# Side-chain changes in a nanobody designed against a STAS-like domain

The target was a STAS-like domain-containing protein from Gammaproteobacteria, and the sequence used may represent one domain of it.

Target sequence: MMSITIDVASKFSPLPFGRYLTDGGNSGTRFREEVLKQALLESDEQITLDFSNVSIGVGSSFLEEAFGGLVRQGFKAEDILKRVKVTGGMSAYNSQVIRFVERAKLQYSKEQHATNC

The site combined loops and helices. The target's loops supplied Leu15, Phe17, Arg19, Asp23, Met90 and the stretch from Ser55 to Gly59. Its helices supplied Ser60, Ser61, Glu64 and a face running from Tyr93 to Arg103.

The binder was a nanobody (VHH), numbered here sequentially along its chain rather than by an antibody scheme.

Starting sequence: DVQLVESGGGLVQPGGSLRLSCAASGRTFSRFDMGWFRQAPGKEREFIGAINISGGSAYYALSEKGRFTISRDNSKNTLYLQMNSLRPEDTAVYYCAAANIPSDDNLTLDYWGQGTLVTVSS

Computed backbone of the complex, before any changes:
């Protein structure tokens, strides 16, 4: 499988911060909508998101909104985990992305169960 | 949870200086990367800069052009923004924010202060 590498600092921002659009122009929501979803929808390629040139640590809210938010929009967690890898920056980013995708999948299942009760 | 309270805003003449403070309470202050933002009337909230947990590295949006300095004092749970050579276009409500780093507790909330108004007027 071919791989596409996206330099987050140059393609999006060297200073990602925040969760919602109202938090500023470099939020997790904007990254999800303008970079991540576009890459996922344009091909079937594996996508590597490279945080090496990001200037400071990326917050948990940013990662959760970008990747957990995909699951909440109906992307299958299994497809995200197969196609998307994170490299550079802190070593914890990729494992945190995996946890946030899985957590969002679990929360979606709980909501479906509660609705049926 | 963390509560953030900004202070130090006010009216200042062009060319003046102002030091903003952001006092944090609640969880251990040293567990957060911290940032400063501002929002002028009718404009989107603008990122100014951020500082890492240790206070050793601060990063700035290119638009501030070296007039602002961010620092933190973890012993006082306080974040600072030193603003020099102030201009009328710096007039805005200034906000501090705290973000959880990716770590073992998986907390995902951001915390924002109420804002402090800075008015630069001749």
């Amino acid at each position: 499988m071919m791989s596409i590498t996206i330099d987050v600092a140059s393609k999006f921002s060297p200073l990602p911060f925040g969760r919602y659009l109202t938090d500023g122009g470099n939020s997790g929501t904007r990254f999800r909508e303008e970079v991540l979803k576009q890459a996922l929808l344009e091909s079937d390629e594996q996508i590597t998101l490279d945080f090496s040139n990001v200037s400071i640590g990326v917050g948990s809210s940013f990662l959760e909104e970008a990747f957990g938010g995909l699951v909440r929009q109906g992307f299958k967690a299994e497809d995200i985990l197969k196609r998307v890898k994170v490299t550079g920056g802190m070593s914890a980013y990729n494992s945190q992305v995996i946890r946030f995708v899985e957590r969002a999948k679990l929360q979606y299942s709980k909501e479906q169960h509660a609705t049926n009760c | 949870d963390v509560q953030l309270v900004e202070s130090g805003g006010g009216l200042v003449q062009p060319g003046g200086s102002l030091r903003l403070s952001c006092a944090a309470s609640g969880r251990t202050f040293s567990r957060f990367d911290m940032g400063w933002f501002r929002q002028a009337p009718g404009k989107e909230r603008e990122f100014i800069g951020a500082i890492n947990i240790s206070g050793g590295s601060a990063y700035y949006a290119l638009s501030e052009k070296g007039r602002f300095t961010i620092s933190r004092d973890n012993s006082k749970n306080t974040l600072y923004l030193q603003m020099n050579s102030l201009r009328p276009e710096d007039t805005a409500v200034y906000y501090c924010a705290a973000a959880n780093i990716p770590s073992d507790d998986n907390l995902t909330l951001d915390y924002w202060g109420q804002g402090t108004l800075v008015t630069v007027s001749s």

Each candidate was made from the running best and compared with it. All structures were computed rather than measured, so every effect on binding should be read as a prediction.

## 1. Y59W + A97K + I101F + D110E

In the starting binder, Tyr59 of CDR2 lay against target Leu15, Ser55 and Ile56. In CDR3, Ala97 touched target Phe17, the Ile101 backbone hydrogen-bonded to target Ser60, and Asp110 bonded to target Ser61.

When binding was examined, the prediction was a large loss relative to the starting design. No reliable pose emerged. A lysine beside the target's phenyl ring may have been costly, but the four changes could not be separated.

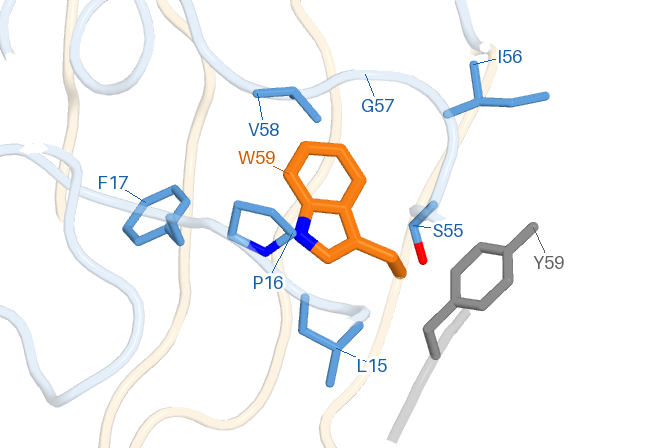
Y59W near target Leu15, Ser55 and Ile56, with the old side chain gray, the new one orange and target residues blue. Dashes in these pictures mark polar contacts in a single prediction; the text follows the consensus of the predictions, so the two can differ.

## 2. A99L

Ala99, in the binder's CDR3, rested its methyl group on target Phe17.

The computed result pointed to a loss in affinity, and the binder could not be placed with confidence. Leucine is also nonpolar but considerably larger, which suggested that there was little spare room beside the ring.

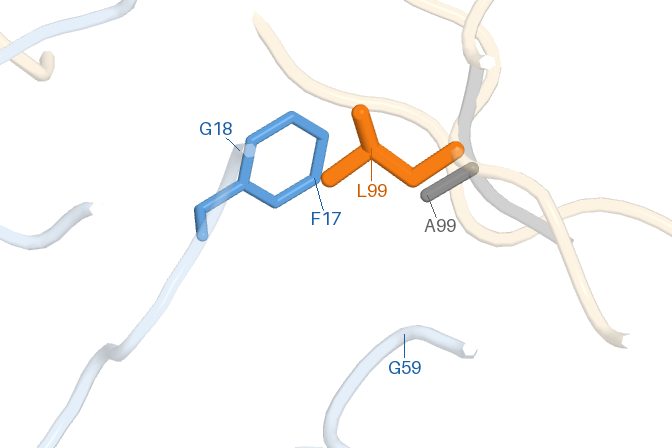
A99L laid onto the earlier design's pose, beside target Phe17, Gly18 and Gly59.

## 3. Y59I + I101F + S103I + D110R

All four original binder residues made hydrogen bonds: Tyr59 to the backbone of target Ser55, Asp110 to target Ser61, and Ile101 and Ser103, through their own backbones, to target Ser60 and Gln96.

The changes greatly loosened the binder's predicted grip. Without a dependable pose, the contacts offered no explanation.

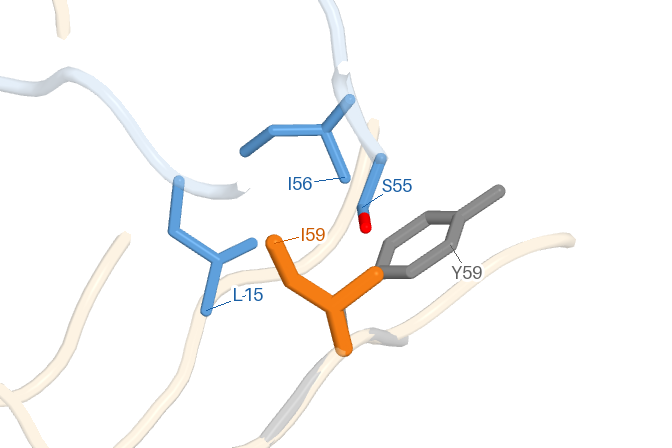
Y59I laid onto the earlier design's pose, beside target Leu15, Ser55 and Ile56.

## 4. A97P + D110E

These positions lay near opposite ends of CDR3. Binder Ala97 met target Phe17, while Asp110 bonded to target Ser61 close to the like charge of target Asp23.

Modelled binding fell below that of the running best, and the pose was uncertain. Proline, which lacks an amide hydrogen, may have disturbed the base of the loop, or the longer glutamate may have fitted poorly.

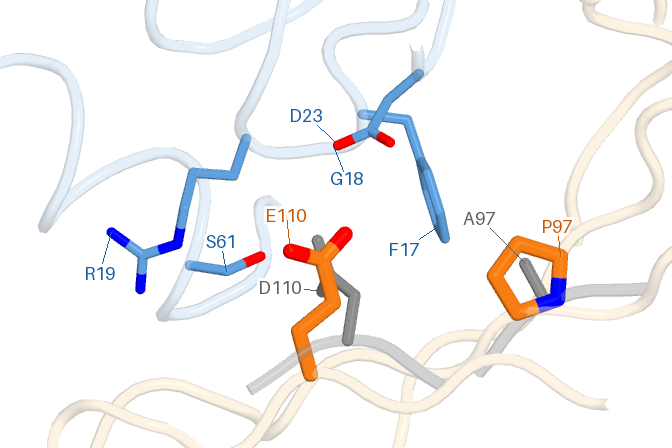
A97P and D110E with target Phe17, Asp23 and Ser61.

## 5. N100A

Binder Asn100, in CDR3, was joined to target Ser60 by a hydrogen bond between their backbones.

The likely effect, as computed, was a gain in affinity. Ala100 kept the bond, and new packing appeared between binder Asp33, Ile101 and Thr108 and target Ile56, Met90 and Ser60, respectively. The backbones of binder Ile101 and Asn106 lost their bonds to target Ser60 and Arg103. The smaller side chain perhaps let the loop settle more favorably. N100A was carried forward.

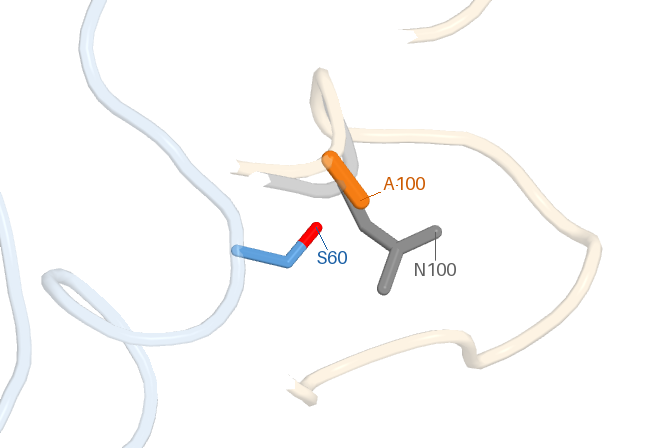
N100A beside target Ser60.

## 6. N106F + L107R

In the running best's CDR3, Asn106 hydrogen-bonded to target Arg99, and the Leu107 backbone bonded to target Ser60.

With these changes the modelled hold was much weaker, and no trustworthy pose was found. Removing a polar partner and adding positive charge near an arginine-bearing helix could both have contributed.

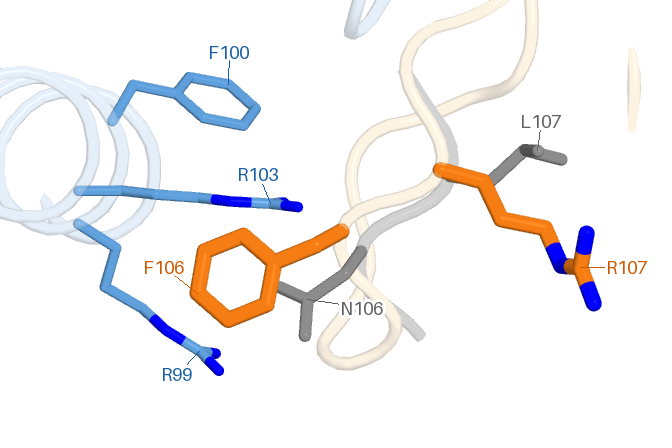
N106F and L107R with target Arg99, Phe100 and Arg103.

## 7. S57N + Y59F

In CDR2, binder Ser57 only grazed target Ile56. Binder Tyr59 contacted target Leu15, Ser55 and Ile56 and bonded to the Ser55 backbone.

Predicted binding was about level with the running best, and neither change was kept. Asn57 remained peripheral, while Phe59 retained the packing without the hydrogen bond. The tyrosine hydroxyl therefore seemed to contribute little.

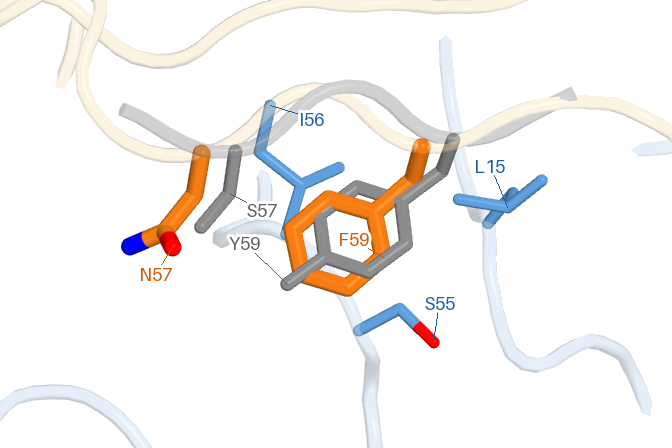
S57N and Y59F with target Leu15, Ser55 and Ile56.

## 8. Y59D + T108I

Binder Tyr59 still lay across target Leu15, Ser55 and Ile56. In CDR3, Thr108 touched target Ser60, Glu64 and Phe100, with its backbone bonded to target Arg19.

The calculation indicated a large gain in affinity. Asp59 gave up target Ile56 but kept the other two neighbors and hydrogen-bonded to Ser55. Ile108 kept the threonine's partners except Ser60. Binder Ser57 gained a bond to the target Ser55 backbone and framework Phe47 reached target Asn26, while binder Ala97 and Ile101 drew away from target Phe17 and Met90.

Better hydrogen bonding around target Ser55 or more nonpolar surface against target Phe100 might have been responsible. Both changes were carried forward, their shares unresolved.

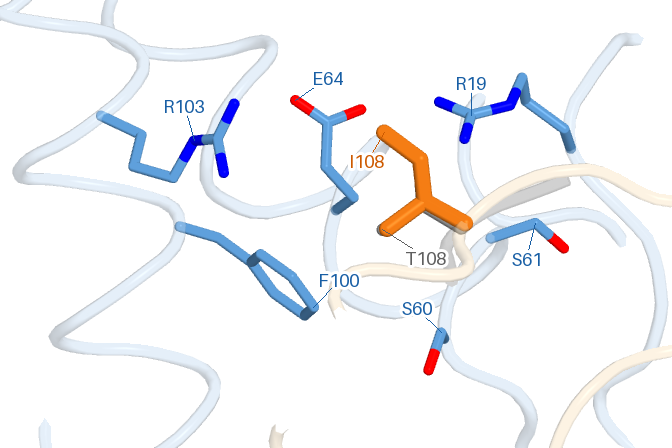
T108I among target Arg19, Ser60, Glu64 and Phe100.

## 9. G35Y + S103Q + D104W + D110L

Binder Gly35, in CDR1, brushed target Phe17. In CDR3, Ser103 lightly touched target Ser60, Gln96 and Arg99, Asp104 formed a salt bridge with that arginine, and Asp110 bonded to target Ser61.

The predicted grip became far looser, and the binder adopted a different pose. Tyr35 now met target Ile56, Leu110 skimmed target Ser55 and Ile56, and Gln103 and Trp104 had no lasting partners. Added bulk near target Phe17 or the loss of polar anchors may have displaced the binder.

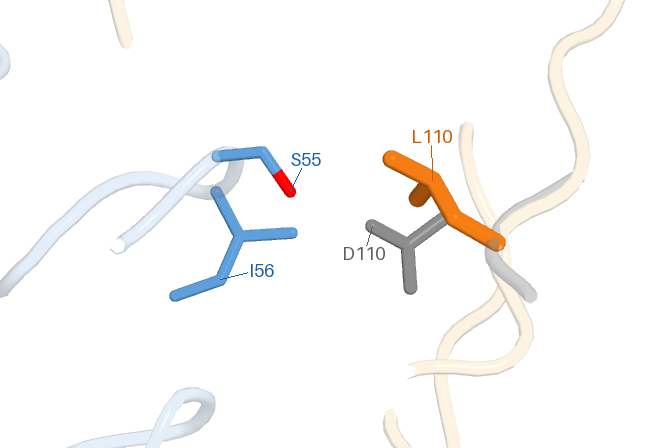
D110L near target Ser55 and Ile56, with the old binder laid onto the new pose.

## 10. D33T + N52D + N106D + I108D

Binder Asp33 in CDR1 and Asn52 in CDR2 both touched target Ile56. Binder Asn106 hydrogen-bonded to target Arg99 and Arg103, while Ile108 lay against target Glu64 and Phe100 with its backbone bonded to target Arg19.

Modelled binding showed a gain over the running best. Thr33 and Asp52 both kept target Ile56, and Thr33 added contact with target Phe17 and a bond to the target Gly57 backbone. Asp106 formed a salt bridge with target Arg99, as Asp108 did with target Arg19 and Arg103. Framework Phe37 and Phe47 reached target Gly24, although binder Leu107 lost its bond to target Ser60.

Pairing carboxylates with arginines plausibly outweighed the repulsion between Asp108 and target Glu64, though no change was isolated. All four were carried forward.

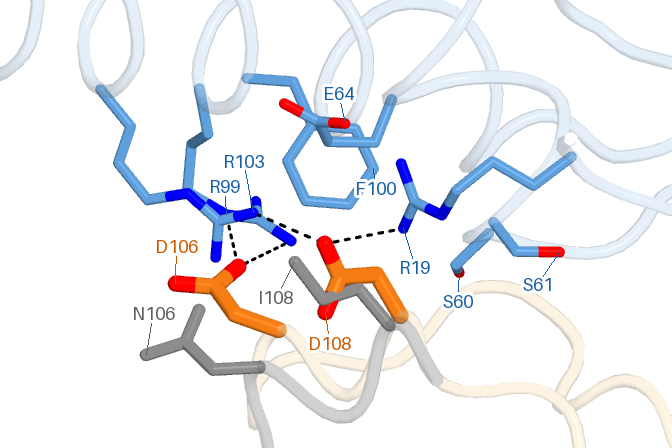
N106D and I108D with target Arg19, Glu64, Arg99 and Arg103.

## 11. S57K

Binder Ser57 now hydrogen-bonded to the backbone of target Ser55.

The prediction suggested no real difference in affinity. Lys57 preserved the bond and added packing against the same residue, apparently to little effect. Serine was retained.

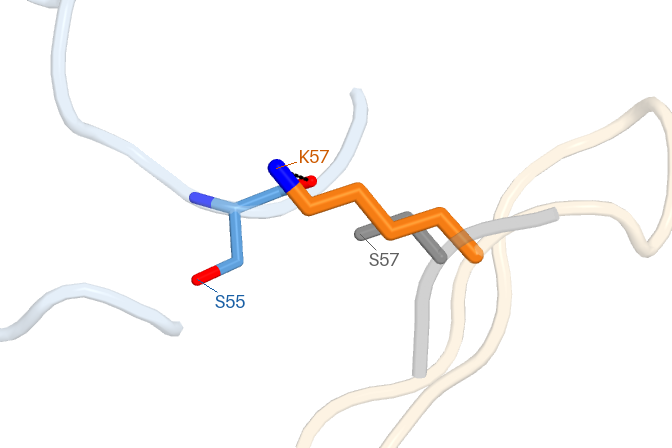
S57K beside target Ser55.

## 12. S57G

This change removed the side chain of the same CDR2 serine, the partner of target Ser55.

The computed grip stayed about as it was. Gly57 lost the hydrogen bond and made only glancing contact with target Ser55 and Ile56, implying that the bond was dispensable. The running best was unchanged.

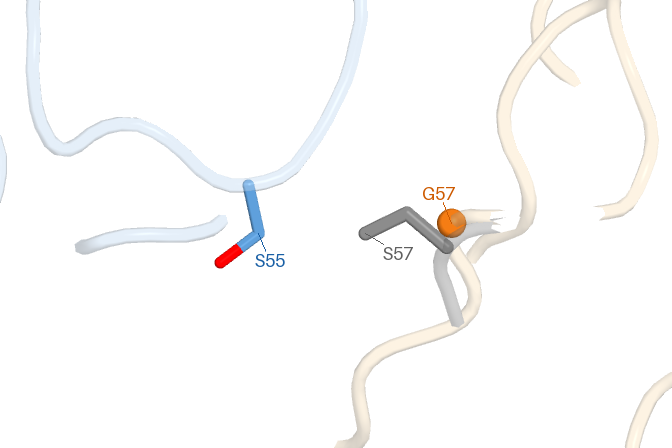
S57G beside target Ser55.

## 13. M34V + S57D + D106P + D110Y

Binder Met34, in CDR1, scarcely reached target Phe17. Binder Ser57 and Asp110 bonded to target Ser55 and Ser61, and Asp106 paired with target Arg99.

Predicted binding fell far below the running best. Val34 stayed marginal, Asp57 had no steady partner, and Pro106 touched target Arg99 without a salt bridge. Tyr110 traded the hydrogen bond for packing against target Gly18 and Asp23. Binder Asp108 also lost its backbone bond to target Arg19, so the cause was probably a cumulative loss of polar contacts.

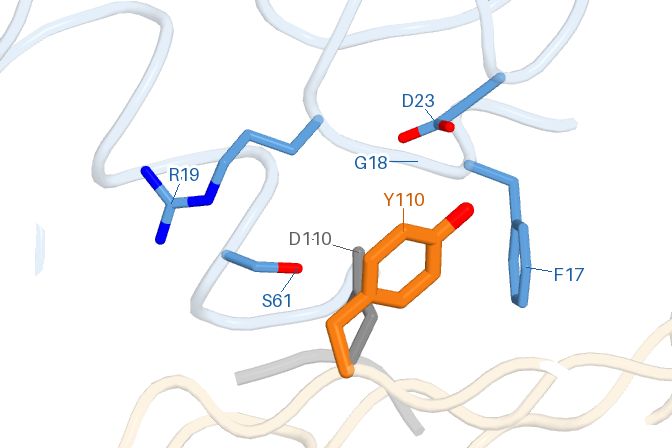
D110Y with target Gly18, Arg19, Asp23 and Ser61.

## 14. A99L + A100Y + I101A + D110H

Within CDR3, Ala99 touched target Phe17, Ala100 shared a backbone bond with target Ser60, Ile101 lay on target Gly57 and Met90, and Asp110 bonded to target Ser61.

The expected result was a large loss in affinity, with no convincing pose. A99L had been unfavorable alone in the starting design, and a neighboring tyrosine may have added crowding, but the other changes could also have mattered.

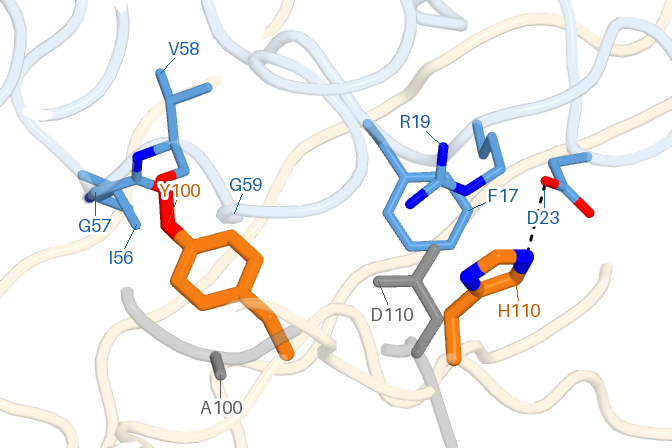
A100Y and D110H with target Phe17, Asp23 and Ile56 to Gly59.

## 15. I101D

Binder Ile101 presented a branched hydrocarbon side chain to target Gly57 and Met90.

The change loosened the predicted hold. Asp101 still touched target Met90 and gained a backbone bond to target Ser60, but left Gly57. Binder Pro102 gained contacts, while binder Ser57 lost its hydrogen bond. The cost of stripping water from a carboxylate beside methionine may have exceeded the value of the new contacts.

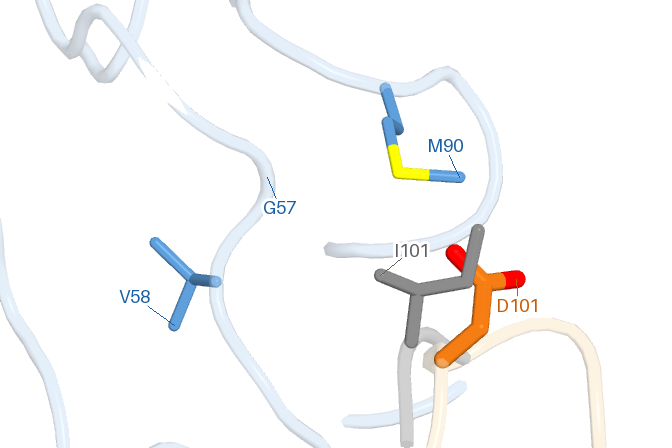
I101D with target Gly57, Val58 and Met90.

## 16. I51N + D108L

Binder Ile51, in CDR2, made marginal contact with target Ile56. Binder Asp108 formed salt bridges with target Arg19 and Arg103 and touched target Ser60, Glu64 and Phe100.

Computed binding showed a loss relative to the running best. Leu108 kept the backbone bond to target Arg19 and the packing against Ser60 and Phe100, but could form no salt bridges. That was a plausible cause, although Asn51, with no stable target contact, might also have unsettled CDR2.

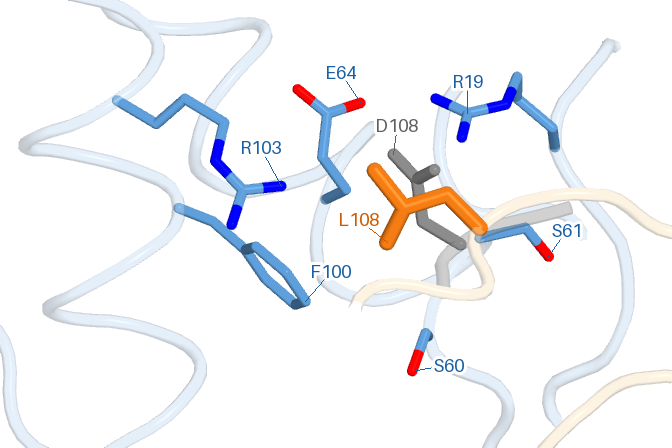
D108L among target Arg19, Ser60, Phe100 and Arg103.

## The overall best design

Candidate 10 was the overall best, with predicted binding far better than that of the starting design. It differed from the start by D33T + N52D + Y59D + N100A + N106D + T108D, and its interface was modelled with confidence.

Final sequence: DVQLVESGGGLVQPGGSLRLSCAASGRTFSRFTMGWFRQAPGKEREFIGAIDISGGSADYALSEKGRFTISRDNSKNTLYLQMNSLRPEDTAVYYCAAAAIPSDDDLDLDYWGQGTLVTVSS

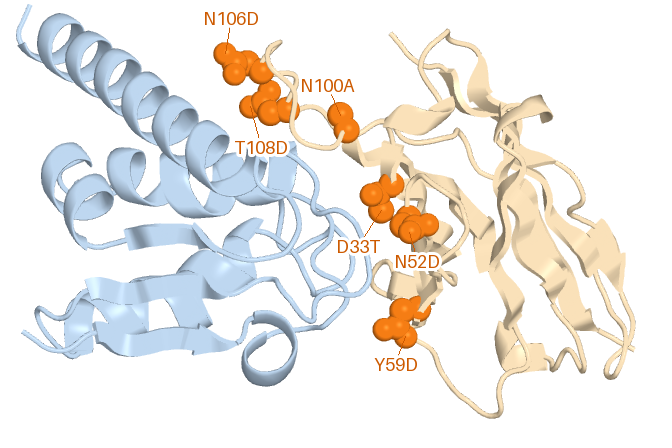
The whole final complex, with the target pale blue, the binder pale orange and side chains that differ from the start as orange spheres.

## What the target wanted from a binder

The predictions favored compact side chains around target Phe17, namely binder Thr33, Ala97 and Ala99, backed by the framework rings of Phe37 and Phe47. Single changes gave the clearest evidence: alanine was preferred to leucine at binder position 99 and to asparagine at 100, and isoleucine to aspartate at 101, beside target Met90.

The favored design also met the target's arginines with aspartates at binder positions 106 and 108, and target Ser55 with an aspartate at 59, although these preferences rested on combined changes. Binder position 57 accepted serine, lysine or glycine about equally.

The predictions argued against adding bulk beside target Phe17, placing an acid against target Met90, or removing the arginines' acidic partners. They also counseled keeping binder Asp110 bonded to target Ser61 despite the nearby target Asp23, since every candidate that replaced it fared worse, though none changed it alone.